# Fitting an antibody to a helix-and-loop site on endoribonuclease L-PSP

This site asks a binder to cover nonpolar side chains and exposed backbone while accommodating the acidic and basic residues scattered among them. Burying nonpolar surface is generally favorable, but taking water away from a charge is costly unless a partner replaces it. The target is an endoribonuclease L-PSP from Alphaproteobacteria, and the binder is an antibody Fv.

Target sequence: MHKITMPEGVFEPVKGLYSQVITTTSPIRHEIAGSIAYDAEGNMPETLVDQCRAVMRNIDLSLKAVGMTPANVIRIRIYTLDMDAFLREALDIVFGYFGDTRPTSTLLEISRLANPKMLVEIDATAAPFND

Starting design: VH: QVQLQQSGPGLVKPSQTLSLTCTVAGGSVSEIGDWWSWIRQPAGKGLEWIGRIFNGSRISYNPSLKSRVTISVDTSKNQFSLRLSSVTAEDTAVYYCARAGGGDESSSDGMGVWGKGTTVTVSS VL: AIRMTQSPSSLSASVGDRVTITCQASQDIMMWLNWYQQKPGKAPKLLIYVADTLHTGVPSRFSGSGFGTDFTFTISSLQPEDIATYYCQQDFSTSVTFGQGTKLEIK

Predicted complex (target, then binder):
């Protein structure tokens, strides 16, 4: 199980959705490339919320491929084209995927992703429990 | 459309446990991205948040009540519940359940759906 | 816990008046502030979420603004049905808190 530390004196995470510090002793890391909203047939939803759901589904498939679950995720980075829309519409959906797990997180607004229709891209790092 | 139906006793004796249930209709208590809250209001006073459930599983409590409060979810009955132990007259209030979320076409961050309230009196 | 202070605690105004209520947070809460209306004997009703966004079906005479610690709720032209108590609520922290309420009466 990964150790979570919430340091005193650090600005608290919005809505308690992410962890400030995660410590792992695992010798293995699984680095998941930035996941985008395409499915295997090349279809991409149009809305931010549906793209976030598609991205989280792709992260789930990547985790399964290496024998991990959402509980193993220690870090995500979220890149969005529209910060206001993400905070209003998608924040709870993305972090809801993790259930009780609170990965560390970085959220950034960017000017563009590789395809102009992409509204969000998320990468992740996972590690096995090795207590 | 999501609706919330409250049930539970209106009279509780001091030192006993208050138990209330909120049944979700027209939606799922385990819906990803949704928040399910308990709030109370003593007569003539303001609103006090008790706690909430995120995503049907993750629970947060008001620190001033945390030692006496348990919130739980029963997905098979599509319900979430409040237990408040060791009650006193200070726990007499109207108790509400509420939902925030709806992430696709409705408000996601405010409590847009409320139960009608349950008046609970703590009296010997 | 984040303390939410509303001003004024009560006010009386005439139909057609512009009404302003303020809410101050004890720390930075960004835009994570909501406004509720509560009529006597009824559950609260969401009016505004994330500081400035009207909830579905809320009349356009209601508005909100602010970011950080200082927030404003406005009724542009007071109507008789707006008699109620109004609450602000922060949703930034894991521990949600409400303001103490503002009771609005019609002269």
């Amino acid at each position: 199980m990964h150790k979570i530390t919430m340091p005193e004196g650090v600005f608290e995470p919005v809505k308690g959705l992410y962890s400030q510090v995660i410590t792992t002793t695992s010798p293995i890391r699984h680095e998941i490339a930035g996941s985008i909203a395409y499915d295997a047939e090349g279809n991409m939803p149009e809305t931010l919320v549906d793209q976030c759901r598609a991205v989280m589904r792709n992260i789930d498939l990547s985790l399964k491929a290496v024998g991990m679950t959402p509980a193993n995720v220690i870090r995500i980075r979220i890149y969005t084209l529209d910060m206001d829309a993400f905070l209003r519409e998608a924040l709870d959906i993305v972090f809801g995927y993790f259930g009780d797990t609170r990965p560390t997180s970085t959220l950034l607004e960017i000017s563009r992703l590789a395809n102009p229709k992409m509204l969000v891209e998320i990468d992740a790092t996972a590690a096995p429990f090795n207590d | 459309q999501v609706q919330l139906q409250q049930s539970g006793p209106g009279l509780v004796k001091p030192s006993q446990t208050l138990s209330l249930t909120c049944t979700v209709a027209g939606g799922s208590v385990s819906e990803i991205g949704d928040w399910w809250s308990w709030i109370r209001q003593p007569a003539g006073k303001g609103l006090e948040w008790i706690g909430r459930i995120f995503n049907g599983s993750r629970i947060s409590y008001n620190p001033s009540l945390k030692s006496r409060v348990t919130i739980s979810v029963d997905t098979s009955k599509n319900q979430f519940s409040l237990r408040l132990s060791s009650v006193t007259a200070e726990d007499t209030a109207v108790y509400y359940c509420a939902r925030a979320g709806g992430g696709d076409e409705s408000s996601s961050d405010g409590m847009g759906v409320w139960g009608k309230g349950t008046t609970v009196t703590v009296s010997s | 816990a984040i303390r939410m202070t509303q001003s004024p605690s009560s006010l009386s105004a005439s139909v057609g008046d512009r009404v302003t209520i303020t809410c101050q947070a004890s720390q930075d809460i960004m835009m994570w502030l909501n406004w509720y209306q509560q009529k006597p004997g009824k559950a609260p009703k969401l009016l505004i979420y994330v500081a400035d966004t009207l909830h579905t079906g809320v009349p356009s005479r209601f508005s909100g603004s602010g970011f950080g610690t200082d927030f404003t709720f406005t009724i542009s032209s007071l109507q008789p049905e707006d008699i109620a108590t109004y609450y602000c609520q922060q949703d930034f922290s894991t521990s949600v808190t409400f303001g103490q309420g503002t009771k609005l009466e019609i002269k």

Every structure here is a prediction, and every outcome comes from a computed assessment of the interface rather than a measurement. Residues are numbered sequentially along each chain, not by an antibody convention. Each mutant is compared with the current lead, initially the starting design.

## Around target D92, R88 and D100

Heavy-chain W35Y, in CDR-H1, ranks about level with the current lead and is not kept. The tryptophan lies against target K15, L17 and D92 and hydrogen-bonds to D92. Tyrosine, also an aromatic donor, preserves that bond but no longer reaches L17, and heavy-chain F54 loses touch with target F95. The shared bond may be why either ring serves.

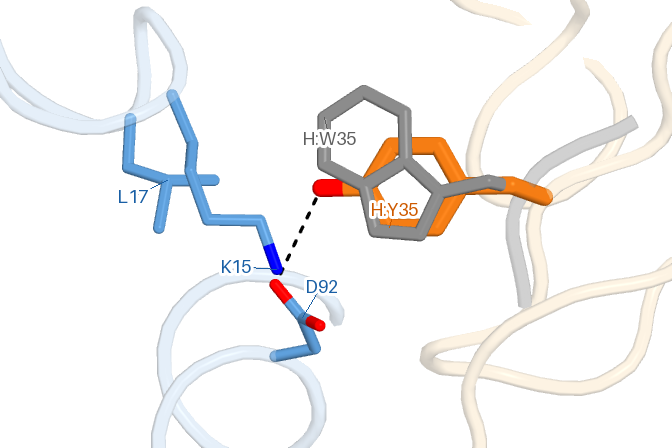
Heavy-chain W35Y beside target K15, L17 and D92, with the old side chain gray, the new one orange and target residues blue. The close-ups each come from a single predicted structure, whose polar contacts are dashed; the text goes by what most predictions agree on, which may be fewer bonds.

Light-chain D52M, in CDR-L2, is predicted to be tolerated, with no gain, so aspartate stays. Its salt bridge with target R88 disappears, methionine finds no steady contact, and light-chain T53 loses its hydrogen bond to R88. Salt bridges compete with water, which may explain why this one seems dispensable.

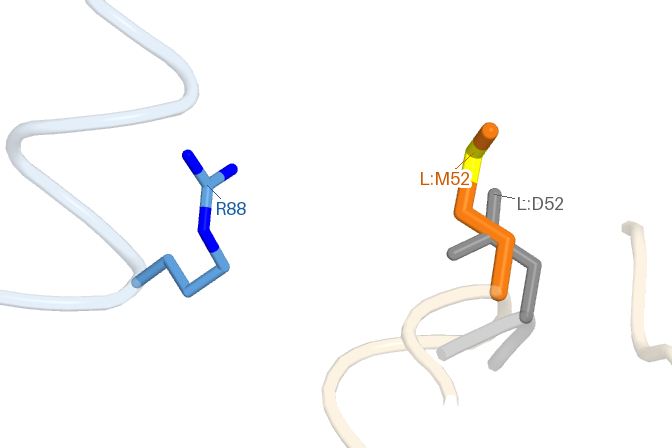
Light-chain D52M and target R88.

Heavy-chain S57H, in CDR-H2, leaves the ranking essentially unchanged and is set aside. Serine hydrogen-bonds to target D100, whereas the bulkier histidine only grazes it. That bond apparently contributes little in this design.

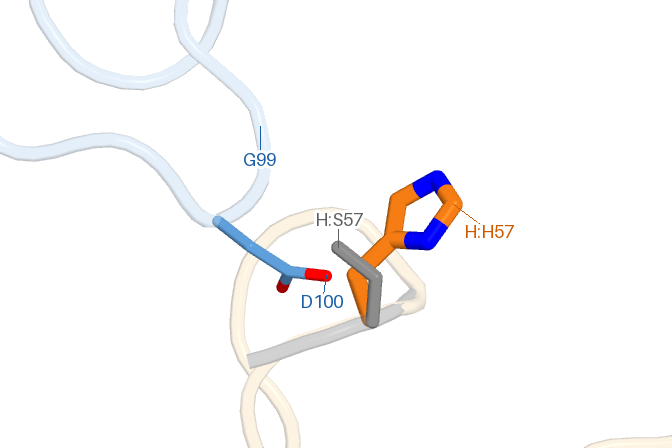
Heavy-chain S57H near target G99 and D100.

With heavy-chain D109Q, in CDR-H3, the mutant ranks about the same, and the current lead stands. Aspartate forms a salt bridge with target K15 but sits near the like charge of target D92. Neutral glutamine hydrogen-bonds to K15 and to the backbone of target L87 and R88, and rests against R88. The lost attraction may offset the relieved repulsion and new bonds.

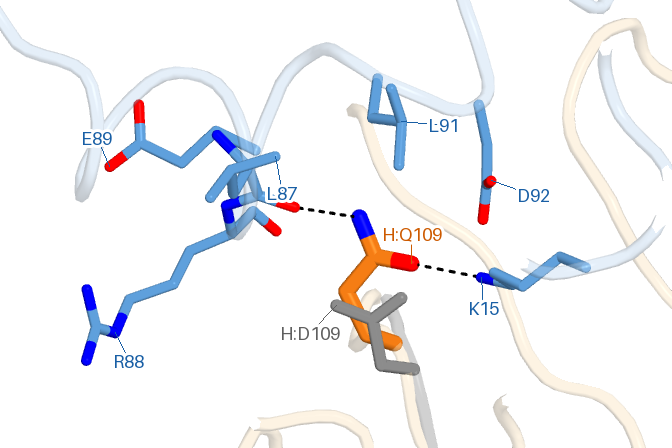
Heavy-chain D109Q among target K15, L87, R88 and D92.

Heavy-chain F54Q, in CDR-H2, is predicted to be tolerated but is not carried forward. Phenylalanine covers target L17, D92, F95 and G96; glutamine holds no steady contact, and the pose shifts. Heavy-chain W35 loses its packing with target K15 and L17 and its bond to D92. Meanwhile, heavy-chain S107 meets target E89, and light-chain D91 gains a backbone hydrogen bond to K15. These gains may compensate, so an unchanged rank need not mean an unchanged interface.

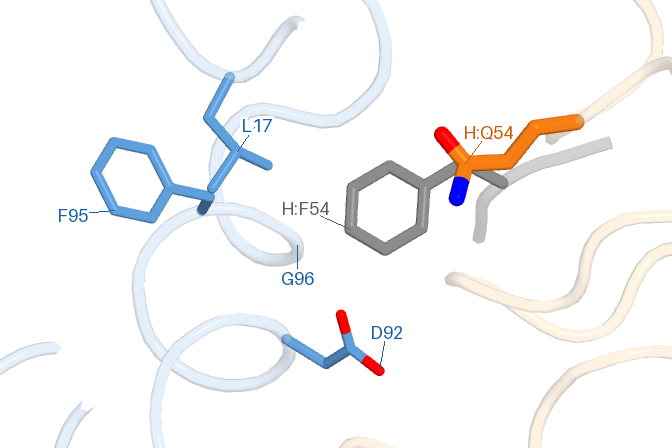
Heavy-chain F54Q with target L17, D92, F95 and G96.

## The target's R53 helix and N-terminal loop

Heavy-chain G103K, in CDR-H3, ranks alongside the current lead and is dropped. Glycine only brushes target V49 and E89. Lysine extends to target R53, adding packing but bringing positive charges together, effects that plausibly cancel.

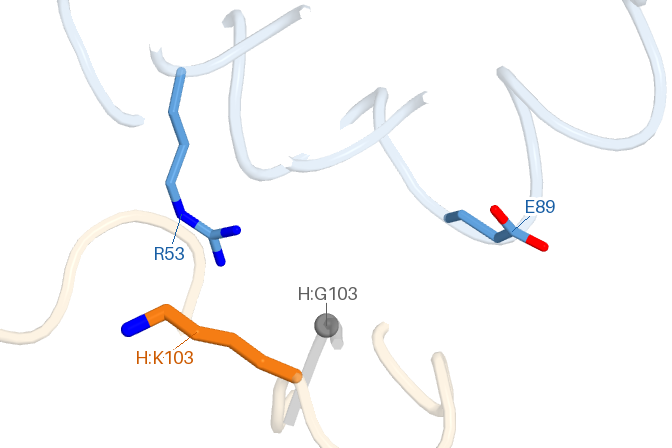
Heavy-chain G103K near target R53 and E89.

Light-chain S93L, in CDR-L3, makes no appreciable difference to the ranking, so serine remains. Its hydrogen bond to target E12 gives way to leucine packing against target F11 and E12, while light-chain T94 picks up a bond to E12. The neighbor seems to take over the polar role.

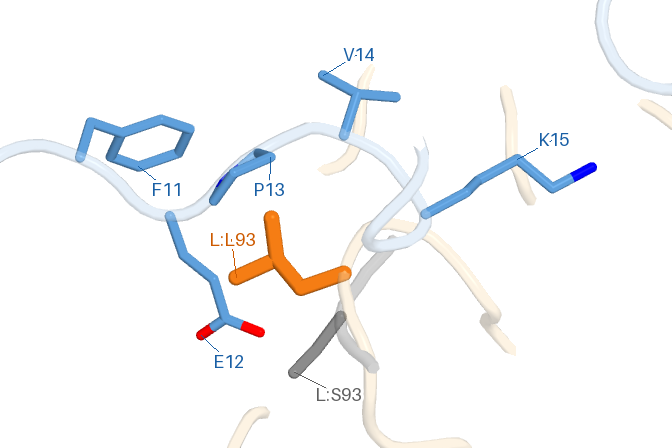
Light-chain S93L along the target loop from F11 to K15.

Light-chain W32Y, in CDR-L1, is predicted to be tolerated without displacing the current lead. Tryptophan spans target V14 and K15 on the loop and L87 and L91 on a helix. Tyrosine keeps only the V14 packing but hydrogen-bonds to the L87 backbone, perhaps making up for its smaller surface.

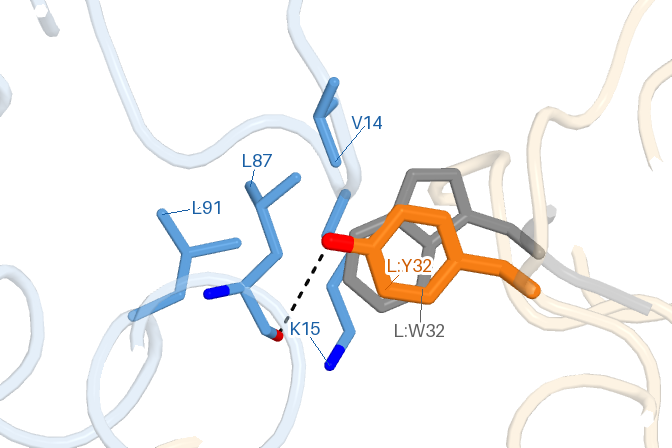
Light-chain W32Y with target V14, K15, L87 and L91.

## The target stretch from G96 to R102

Heavy-chain N55S, in CDR-H2, ranks higher, and this mutant becomes the current lead. Asparagine sits against target G96 and hydrogen-bonds to its backbone; serine keeps the contact without the bond. A smaller side chain may fit more easily so close to the backbone, but the contacts alone do not explain the gain.

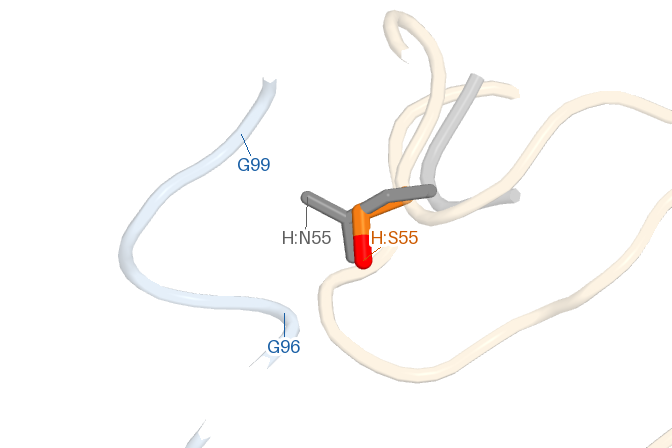
Heavy-chain N55S beside target G96 and G99.

Heavy-chain R58L, also in CDR-H2, is predicted to be advantageous and joins heavy-chain N55S in the current lead. Before the edit, arginine hydrogen-bonds to the backbone of target G16 and G99 and has a backbone bond to target D100, but its charge lies close to target R102. Leucine gives up those bonds and nestles against D100 and R102.

Nearby, heavy-chain S55 and S57 gain bonds to the backbone of target G96 and D100, respectively. Light-chain M31 gains contact with target R88, while light-chain S93 loses its bond to target E12. Relief of repulsion is a likely reason for the gain, though these adjustments may also contribute.

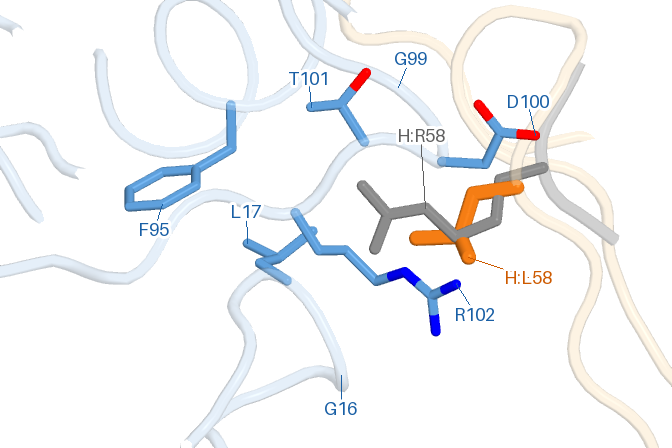
Heavy-chain R58L with target G16, G99, D100 and R102.

## The CDR-H3 edge and the light-chain face

Heavy-chain D104A, in CDR-H3, ranks about the same and is not adopted. Aspartate makes only glancing contact with target V49 and R53, and alanine makes none that persists. There seems to be little to lose at this edge.

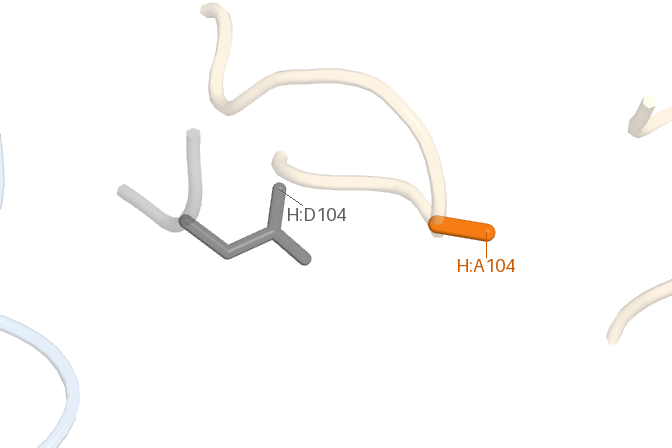
Heavy-chain D104A, with the old binder laid onto the new pose and no target residue close enough to draw.

For light-chain W32F, in CDR-L1, the prediction is that the edit is tolerated, and tryptophan stays. Phenylalanine reaches the same target residues, V14, K15, L87 and L91. Together with the tyrosine result, this suggests that the patch accepts aromatic rings without needing the indole specifically.

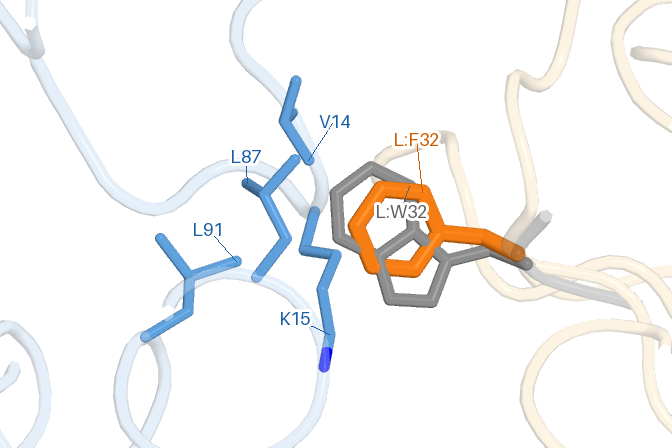
Light-chain W32F with target V14, K15, L87 and L91.

Light-chain D52E, in CDR-L2, ranks lower and is rejected. Glutamate keeps the charge but, one methylene longer, loses the salt bridge to target R88 and has no stable contact. Light-chain M31 also loses its R88 packing, and backbone hydrogen bonds vanish between light-chain V50 and R88 and between light-chain T94 and target E12. Because methionine loses the bridge without penalty in the starting design, these wider losses or the changed background are likelier causes than the bridge alone.

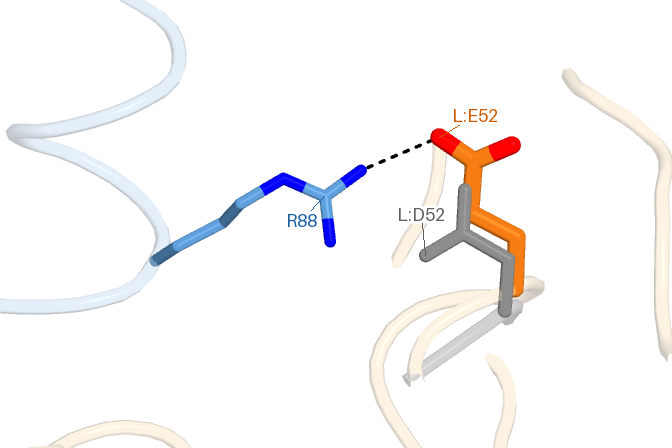
Light-chain D52E and target R88.

## Along the target from D84 to G96

Heavy-chain F54Y, in CDR-H2, is predicted to be severely damaging, so phenylalanine stays. The ring leaves target L17, D92, F95 and G96 to lie against target G99, with a hydrogen bond to the G96 backbone. Heavy-chain W35 loses contact with target K15 and L17, and heavy-chain I32 with target Y97, although light-chain S93 regains its bond to target E12.

The hydroxyl may be hard to accommodate where phenylalanine sits. Lost packing cannot be the whole explanation, since glutamine also loses it and is tolerated, albeit in the starting design and with a shifted pose.

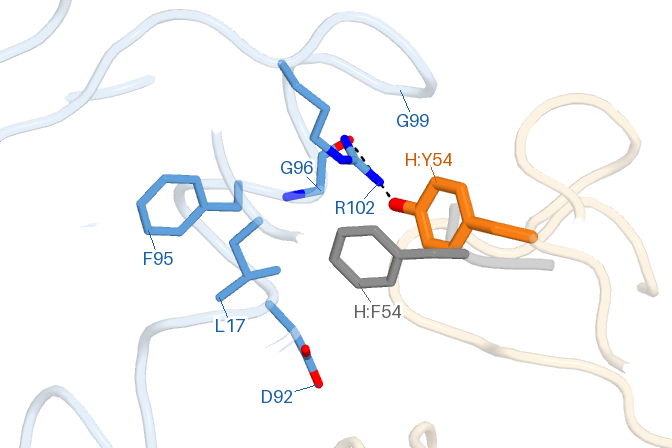
Heavy-chain F54Y among target L17, D92, F95, G96 and G99.

The light-chain M31K mutant, edited in CDR-L1, ranks lower and is discarded. Methionine lies along target L87 and R88, whereas lysine forms a salt bridge with target D84. Light-chain V50 loses its packing and backbone bond with R88, and heavy-chain S55 its bond to target G96. In exchange, light-chain Y49 and T53 meet R88, and heavy-chain G103 gains a backbone bond to target R53. The new interactions apparently do not repay the loss of the arrangement around methionine.

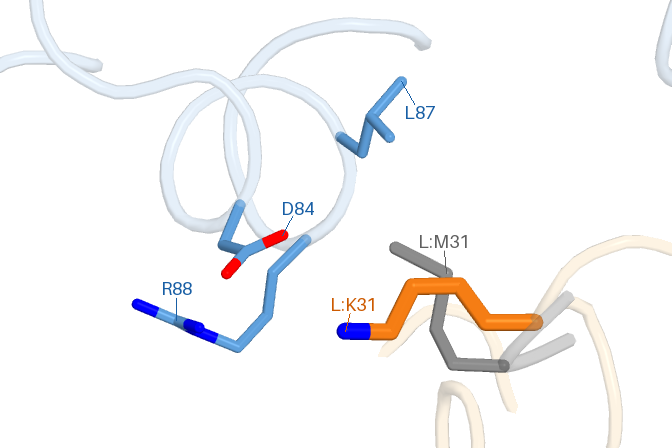
Light-chain M31K with target D84, L87 and R88.

Heavy-chain G33T, in CDR-H1, ranks level with the current lead and is not retained. Glycine scarcely reaches target D92, I93 and G96. Threonine fills space against D92 and I93, but heavy-chain I32 loses contact with target Y97, which may make this an even trade.

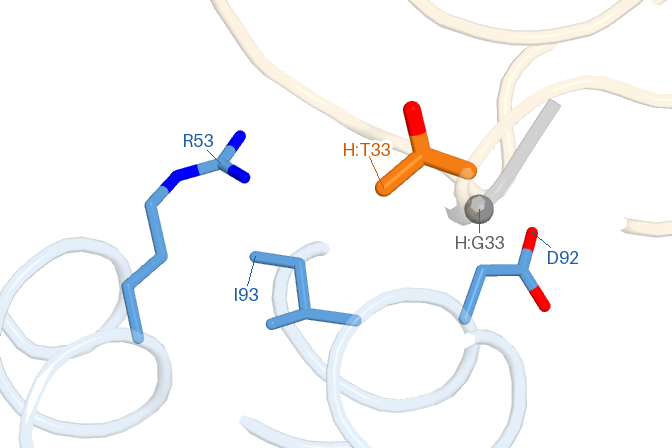
Heavy-chain G33T near target R53, D92 and I93.

## The whole interface

The best design carries heavy-chain N55S+R58L. It ranks far higher than the starting design, and its interface is predicted with confidence.

Final design: VH: QVQLQQSGPGLVKPSQTLSLTCTVAGGSVSEIGDWWSWIRQPAGKGLEWIGRIFSGSLISYNPSLKSRVTISVDTSKNQFSLRLSSVTAEDTAVYYCARAGGGDESSSDGMGVWGKGTTVTVSS VL: AIRMTQSPSSLSASVGDRVTITCQASQDIMMWLNWYQQKPGKAPKLLIYVADTLHTGVPSRFSGSGFGTDFTFTISSLQPEDIATYYCQQDFSTSVTFGQGTKLEIK

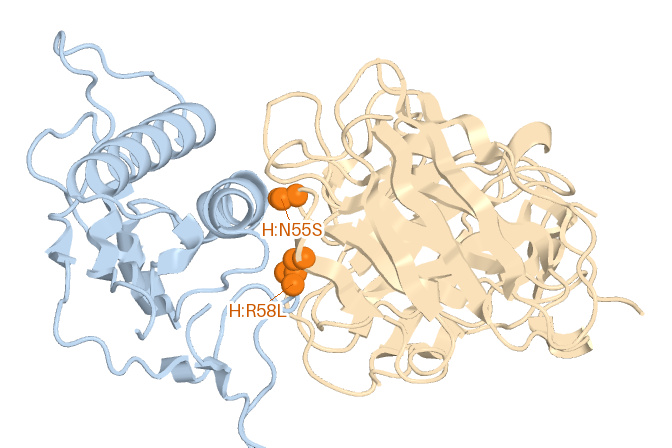
The final complex, with the target pale blue, the binder pale orange and side chains that differ from the start as orange spheres.

The predictions favor an aromatic core: heavy-chain W35 and F54 around target L17 and D92, light-chain W32 between target V14 and L87, and light-chain F92, never edited here, against target F11 and V14. Heavy-chain position 35 accepts tyrosine, and light-chain position 32 accepts tyrosine or phenylalanine. Light-chain D91 and D52 supply salt bridges to target K15 and R88, though the latter bridge is dispensable in the starting design.

Facing target G96 to R102, the predictions favor a small serine at heavy-chain position 55 and an uncharged leucine at heavy-chain position 58. Beside target L87 and R88, they prefer methionine at light-chain position 31. They argue against arginine next to target R102, lysine at light-chain position 31, and two edits that look conservative, heavy-chain F54Y and light-chain D52E. At this site, predicted binding seems to benefit more from a comfortable fit and relief of repulsion near R102 than from simply adding a hydrogen bond or salt bridge.